# Nanobody designs against a Cyanophyceae antitoxin SocA-like Panacea domain-containing protein

Target sequence: MSDLKSIIKYIVSRYPKKTKLSKIRLIKIIYLADWRSAIVRGKQITSIKWKFGDCGLEPDVNIELPEKKDFGFLVEHLSLSQEDKEVLDHAMKTSAEKNWAEFVSIVYSTYPILNQNSSEAKEFDLIQLANLYKDMKNEQMQRDKTLFDTDFGIRLE

Starting nanobody, numbered sequentially along the chain: QVQLVESGGGLVQPGGRLRLSCAASGFTLSKANMQWYRQSPGTERELVAAIHAVRGEIDYGDSVKGRFTISRDNAKTTVYLEMNSLKPEDTATYYCSAIYNLRQYWGRGTQVTVSS

The two are predicted to dock like this:
């Protein structure tokens, strides 16, 4: 698992539209990277315990956007695996290519959030949810072409 | 089976108002992410407004924020789009969409034309 501070520095240094990167958008990018990693690699890139509570998507840690002066001075010597960079790059691309409402819709349509059946906030077991998601998606894709791509572009075989 | 039927489109003058309705059936409305999209000829569909499952968090596209209001009535199984201060650039076909159980469903659309 990568250090969260290194992940944040990577996103801040590489996000295409730095003036549009907000704290709320940063949190959602990290969530999508964890979710994609759970799908493709069977593990999160962070140790964050995600839940969907009264205020929406909630990490169990405080995530802060670094000061703008630090955006321009971040060093590329971050200790991140190539696999971690790949899911982060994908999440950032998804965020940057969509307006805010579309990006939020993608996040809220991910299986962990959309599959909630209760108003009571629960921590996501993203690994278990990724396994369930892959099983359901494979069964449905054989029989239905209307399936929404809630893994934002991952093709499963 | 899931069905979405839009109504309430029409011709309106600039500055005018319209209320679109999306009658939904075949699923529990509060368990779906409900959206309004619009599309003008020669453009890609764009998300106008969304009301999310269960807790009903709402988001708007930048071009309509402050002018449009999405709401839902679970008892009537209907989603609404109140459109105020309409502009010629709001002219489009408006589509209701639902994301439910890993699937996205679309209505047939209703035309809104804003012209003098």
């Amino acid at each position: 698992m990568s250090d969260l501070k290194s992940i944040i520095k990577y996103i801040v240094s590489r996000y295409p539209k730095k003036t549009k990167l907000s704290k709320i958008r940063l949190i959602k990018i990290i969530y999508l990277a964890d979710w994609r990693s759970a799908i493709v690699r069977g593990k999160q890139i962070t140790s964050i315990k995600w839940k969907f509570g009264d205020c929406g998507l909630e990490p169990d840690v405080n995530i802060e956007l670094p000061e703008k002066k630090d955006f321009g001075f971040l060093v590329e010597h971050l200790s991140l695996s190539q696999e971690d960079k790949e899911v982060l790059d994908h999440a950032m691309k998804t965020s940057a290519e969509k307006n805010w409402a579309e990006f939020v819709s993608i996040v809220y349509s991910t299986y962990p959030i959309l599959n909630q059946n209760s108003s009571e906030a629960k921590e996501f077991d993203l690994i278990q949810l990724a396994n369930l998601y892959k099983d359901m998606k494979n069964e449905q894709m054989q029989r239905d072409k209307t399936l929404f791509d809630t893994d934002f572009g991952i093709r499963l075989e | 089976q899931v069905q979405l039927v839009e109504s309430g489109g029409g011709l309106v003058q600039p500055g005018g108002r319209l209320r679109l309705s999306c009658a939904a059936s075949g699923f529990t409305l509060s368990k779906a992410n409900m959206q309004w999209y619009r599309q003008s000829p020669g453009t890609e569909r764009e998300l106008v407004a969304a009301i999310h499952a269960v807790r009903g968090e709402i988001d708007y596209g930048d071009s309509v924020k402050g002018r449009f209001t999405i709401s839902r009535d679970n008892a009537k199984t209907t989603v609404y789009l109140e459109m105020n201060s309409l502009k010629p650039e709001d002219t489009a076909t408006y589509y209701c969409s639902a994301i439910y159980n890993l699937r996205q469903y679309w209505g047939r659309g209703t035309q809104v034309t804003v012209s003098s």

Nothing here is measured: all structures and effects on binding are computational predictions.

## Design 1: E57F, R103Y

The predicted effect of E57F with R103Y on binding is favorable. In CDR2, F57 gives up a hydrogen bond to target Y108 but packs against target F52, G56 and Y108, a patch that plausibly suits an aromatic ring. In CDR3, Y103 trades a salt bridge with target D144 for a hydrogen bond to Q140. This design becomes the reference, the base for further mutations.

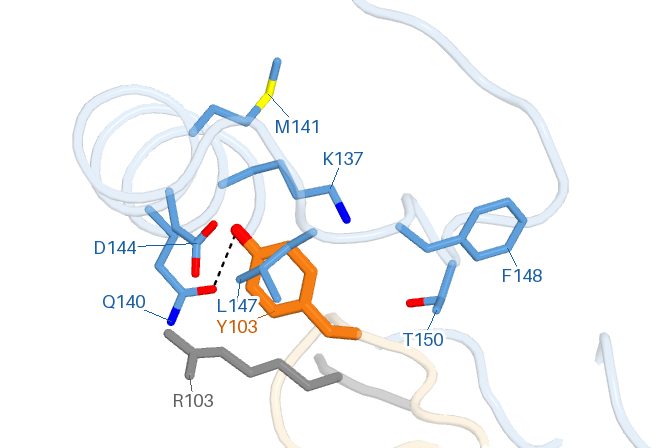
R103Y beside target Q140, D144 and L147, with the old side chain gray, the new one orange and target residues blue. In every panel, a dashed line is a polar contact in that particular model; some don't hold up in repeat predictions, and the text doesn't count them.

## Design 2: H52I, Q104S

H52I with Q104S is predicted to be strongly affinity-reducing. In CDR2, I52 keeps histidine's contact with target Y108 but loses S105, while S104 in CDR3 drops a marginal contact with target F148. These modest losses do not explain so large a decline. The reference stays.

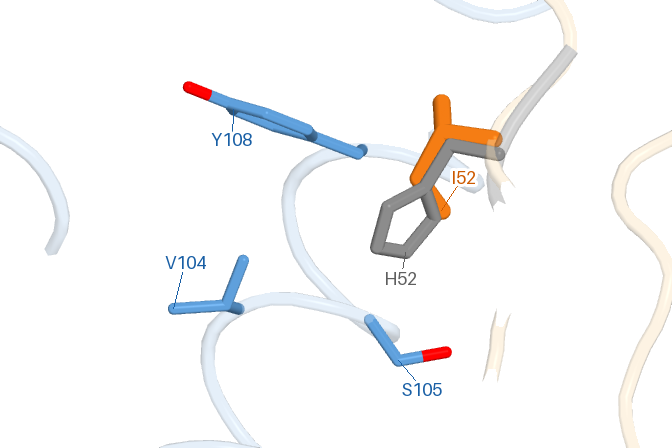
H52I beside target V104, S105 and Y108.

## Design 3: H52F, R55G, N101Q, Y103R

Together, H52F, R55G, N101Q and Y103R weaken predicted binding. Glycine at CDR2 position 55 removes a salt bridge with target D54 and a hydrogen bond to the G53 backbone. That loss may outweigh the new phenylalanine's contact with target V104 and the restored bridge from R103 to target D144. Binder Q101 stays peripheral, and none of the mutations is kept.

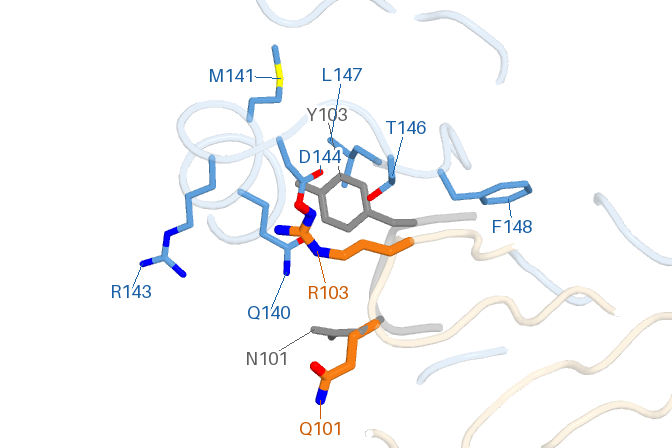
Y103R and N101Q with target Q140, D144 and L147.

## Design 4: Y100T, N101L, Y103G

With Y100T, N101L and Y103G, all in CDR3, the binder is predicted to outperform the reference. Where N101 only grazes the target, L101 packs against target Y111, L114 and N115. Covering this largely nonpolar patch may more than repay the contacts with target Q140 and L147 lost at position 103. Binder T100 makes little contact. This design becomes the reference.

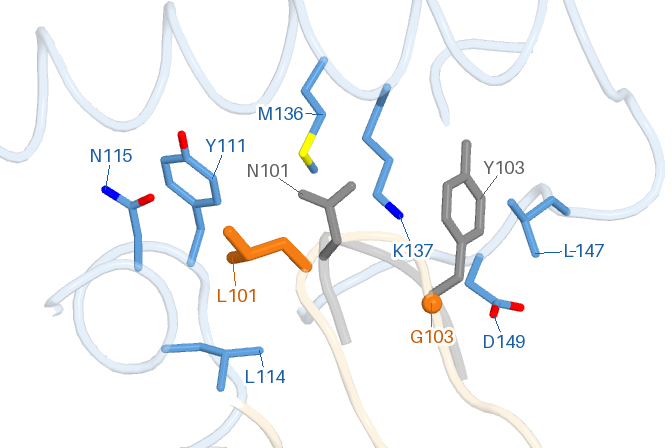
Y103G and N101L with target Y111, L114, N115 and L147.

## Design 5: R55G, L101Q, G103R

Introduced into the reference, R55G, L101Q and G103R impair modelled binding. Binder position 55 loses its polar links to target G53, D54 and S119. Q101 hydrogen-bonds to target N115 but sets a polar amide against Y111 and L114. The salt bridge from R103 to target D144 apparently cannot compensate, and the reference is retained.

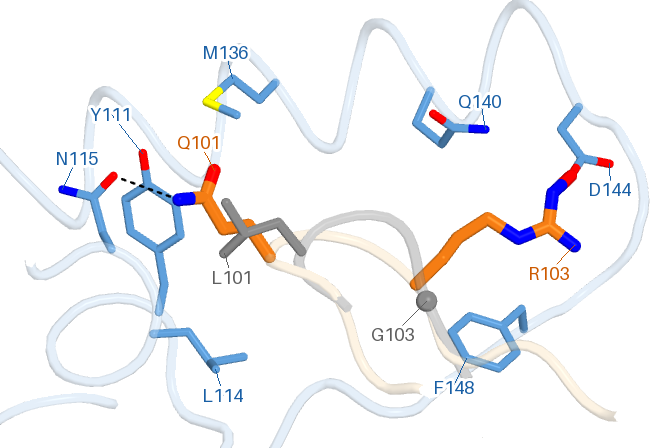
L101Q and G103R with target Y111, L114, N115 and D144.

## Design 6: N33I, R55A, L101S, Q104R

The computed effect of N33I, R55A, L101S and Q104R on binding is strongly unfavorable. In CDR1, I33 offers only packing where asparagine hydrogen-bonds to target S109 and the Y108 backbone. Binder A55 loses arginine's polar contacts, S101 loses leucine's packing, and R104 finds no stable partner. Several losses probably add up, and the design is set aside.

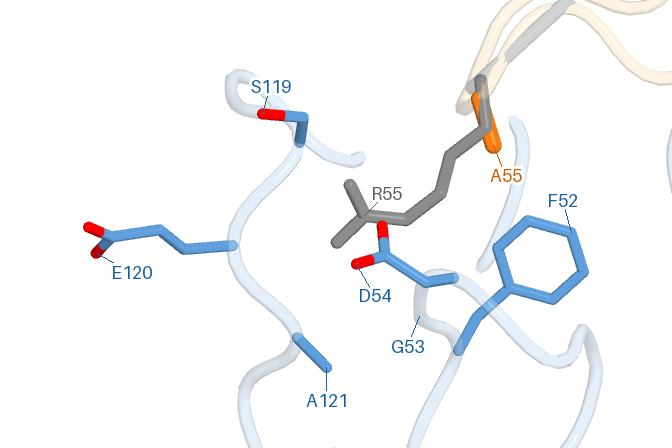
R55A beside target G53, D54 and S119.

## Design 7: D59M, G103Y

D59M with G103Y is predicted to be roughly affinity-neutral. In CDR2, M59 lies against target A101 and V104, as aspartate does. Y103 adds packing with target Q140 and a hydrogen bond to D144, yet the extra contacts bring no clear benefit. The reference is unchanged.

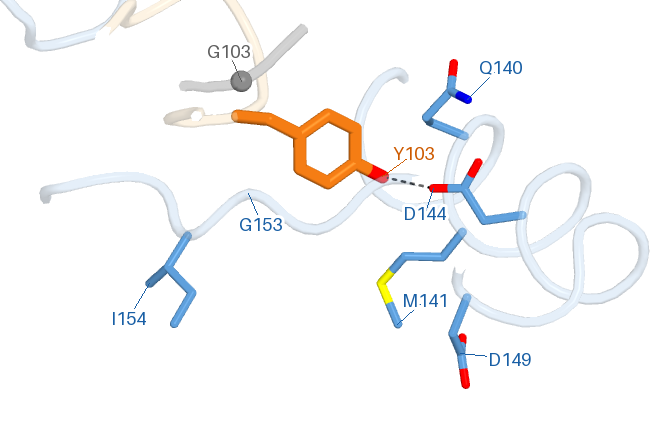
G103Y beside target Q140, D144 and D149.

## Design 8: H52V, D59M, I99Y, G103Y

In combination, H52V, D59M, I99Y and G103Y strengthen predicted binding. In CDR3, Y99 keeps the contact with target S109 and also reaches R155, while Y103 meets target Q140 and G153. Binder V52 releases target S105, which M59 now touches. Hydrogen bonds also appear from framework Y37 to target E102 and from the binder's T100 backbone to target R155.

Because D59M with G103Y is neutral in design 7, the gain likely requires H52V, I99Y or both. This design becomes the reference.

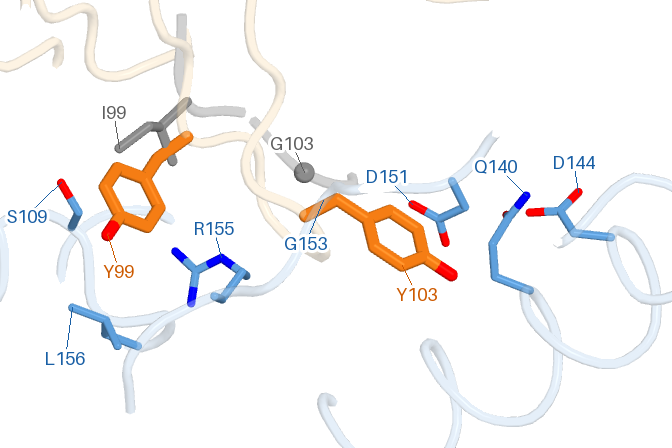
I99Y and G103Y with target S109, Q140, G153 and R155.

## Design 9: K31E, Q35V, M59I, T100V

Carrying K31E, Q35V, M59I and T100V, the binder is expected to underperform the reference. CDR1 positions 31 and 35 remain marginal, and I59 keeps methionine's partners. V100 lacks the backbone hydrogen bond to target R155, and its neighbors Y99 and L101 lose packing, which suggests that CDR3 sits differently. The reference stays.

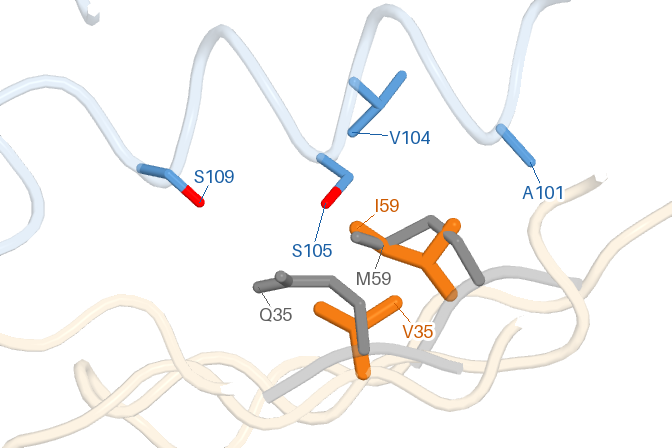
M59I and Q35V with target A101, V104, S105 and S109.

## Design 10: A50L, L101Q, Y103I

Placed in the reference, A50L, L101Q and Y103I sharply impair predicted binding. Q101 loses target L114, and I103 loses target G153. In CDR2, the larger L50 presses against target S105, while binder Y37 and R55 lose their hydrogen bonds to target E102 and G53, respectively. The added bulk may disturb the surrounding fit. The mutations are dropped.

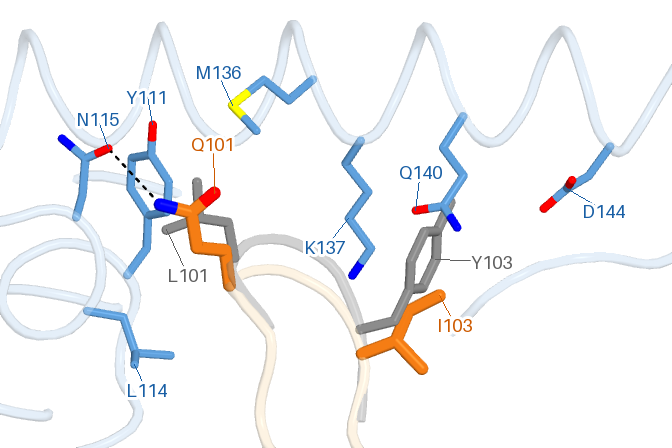
L101Q and Y103I with target Y111, L114, N115 and Q140.

## Design 11: T100Y, Y103R

The modelled effect of T100Y with Y103R on binding is unfavorable. Binder Y100 makes no lasting contact, and the backbone hydrogen bond to target R155 disappears. R103 exchanges packing with target Q140 and G153 for the D144 salt bridge, and binder Y37 disengages from target E102. The reference holds.

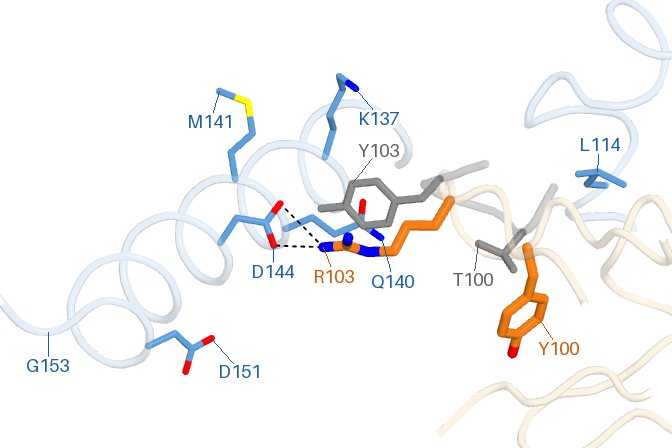
Y103R and T100Y with target Q140, D144 and G153.

## Design 12: Q35L, Y103E, Q104T

The set Q35L, Y103E and Q104T is predicted to be affinity-reducing. Binder L35 remains peripheral, and E103 hydrogen-bonds to target Q140 but leaves G153. T104 loses the backbone-to-backbone hydrogen bond that Q104 makes with target G153, so CDR3 may hold this loop less well. The design is not carried forward.

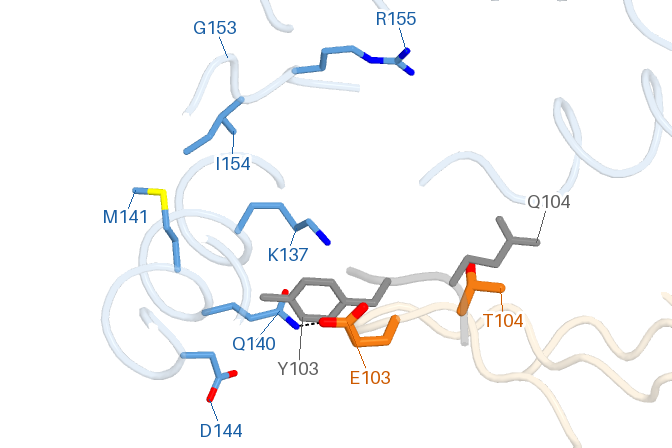
Y103E and Q104T with target Q140, G153 and R155.

## Design 13: R55N, F57T

Together, R55N and F57T leave predicted binding about where it is. N55 loses the salt bridge with target D54 but keeps the hydrogen bond to the G53 backbone and rests against target F52. T57 gives up nearly all of phenylalanine's packing. In this pairing, neither the charge nor the ring appears essential. The reference keeps R55 and F57.

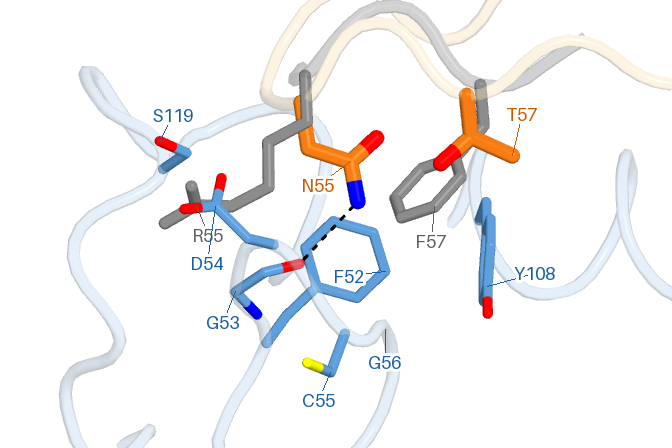
R55N and F57T with target F52, G53, D54 and Y108.

## Design 14: R55K, F57L, Y99H, L102I

With R55K, F57L, Y99H and L102I, the binder falls below the reference in predicted affinity. K55 keeps the bridge to target D54 but loses the hydrogen bonds to G53 and S119. L57 retains only target Y108, H99 no longer reaches target R155, and I102 in CDR3 keeps leucine's partners. No single cause is isolated, and the reference stays.

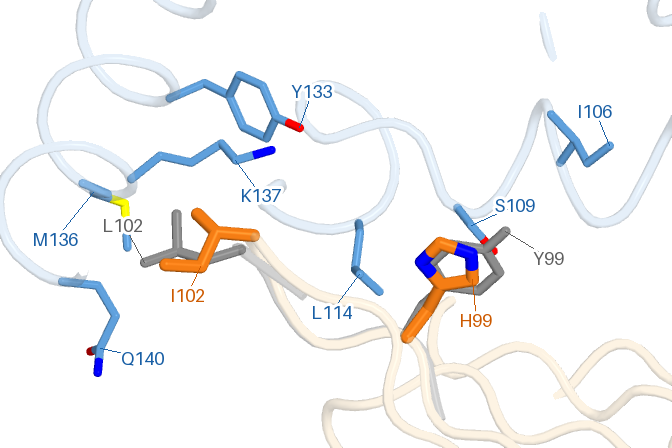
L102I and Y99H with target S109, Y133, M136, K137 and Q140.

## Design 15: A32I, N33V, R55V

Swapped into the reference, A32I, N33V and R55V severely impair computed binding. Valine's side chain cannot form the hydrogen bonds that N33 makes to target Y108 and S109, or those that R55 makes to target G53 and S119. I32 in CDR1 has no stable partner. The binder shifts on the target, possibly for lack of these anchors, and the design is discarded.

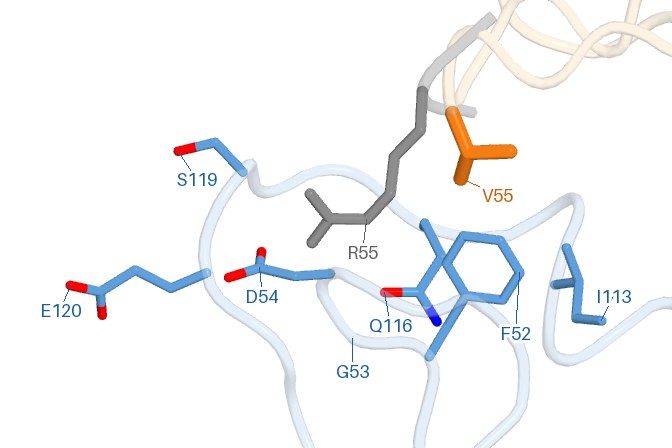
R55V beside target F52, G53, D54 and Q116.

## Design 16: R55S, L102S

The expected effect of R55S with L102S on binding is strongly unfavorable. S55 loses arginine's polar links and merely brushes target F52. Binder S102 keeps target Y133 and gains a backbone hydrogen bond to T150, but loses M136, K137 and Q140. The binder again changes position, plausibly because CDR2 and CDR3 both lose their grip. The reference stands.

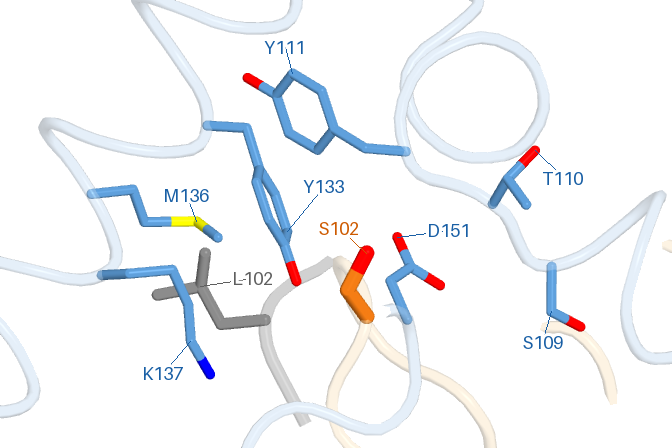
L102S beside target Y133, M136 and K137.

## Final design

Design 8 is the best overall, with far better predicted binding than the starting nanobody. It carries H52V, E57F, D59M, I99Y, Y100T, N101L and R103Y.

Final sequence: QVQLVESGGGLVQPGGRLRLSCAASGFTLSKANMQWYRQSPGTERELVAAIVAVRGFIMYGDSVKGRFTISRDNAKTTVYLEMNSLKPEDTATYYCSAYTLLYQYWGRGTQVTVSS

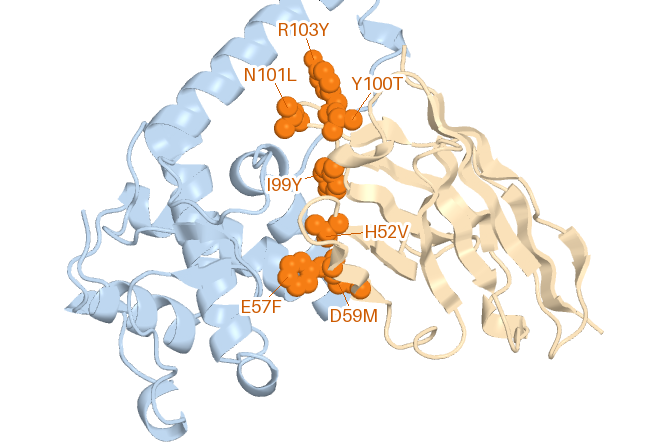
The whole final complex, with the target pale blue, the binder pale orange and side chains that differ from the start as orange spheres.

## What the predictions favor

Every design combines mutations, so preferences at single positions are inferences. The predictions favor nonpolar and aromatic side chains on the target's helices. In CDR3, L101 covers target Y111, L114 and N115, L102 covers target Y133, M136, K137 and Q140, and Y99 spans target S109 and the loop residue R155. Binder L47, V52, F57 and M59 line the target helix from A101 to Y108, although the ring at 57 appears replaceable.

Polar anchors complete the interface. The predictions favor asparagine at binder position 33 and a side chain at 55 that hydrogen-bonds to the target G53 backbone, as arginine and asparagine do. They also favor keeping binder T100 and Q104, whose backbones hold target R155 and G153, and the bond from Y37 to target E102. Binder position 103 accommodates tyrosine or glycine.

The predictions weigh against aliphatic residues at binder position 33, very small or nonpolar ones at 55, polar ones at 101 and 102, and possibly added bulk at 50. Salt bridges alone appear insufficient: neither K55 with target D54 nor a restored R103 with target D144 rescues the designs that carry it.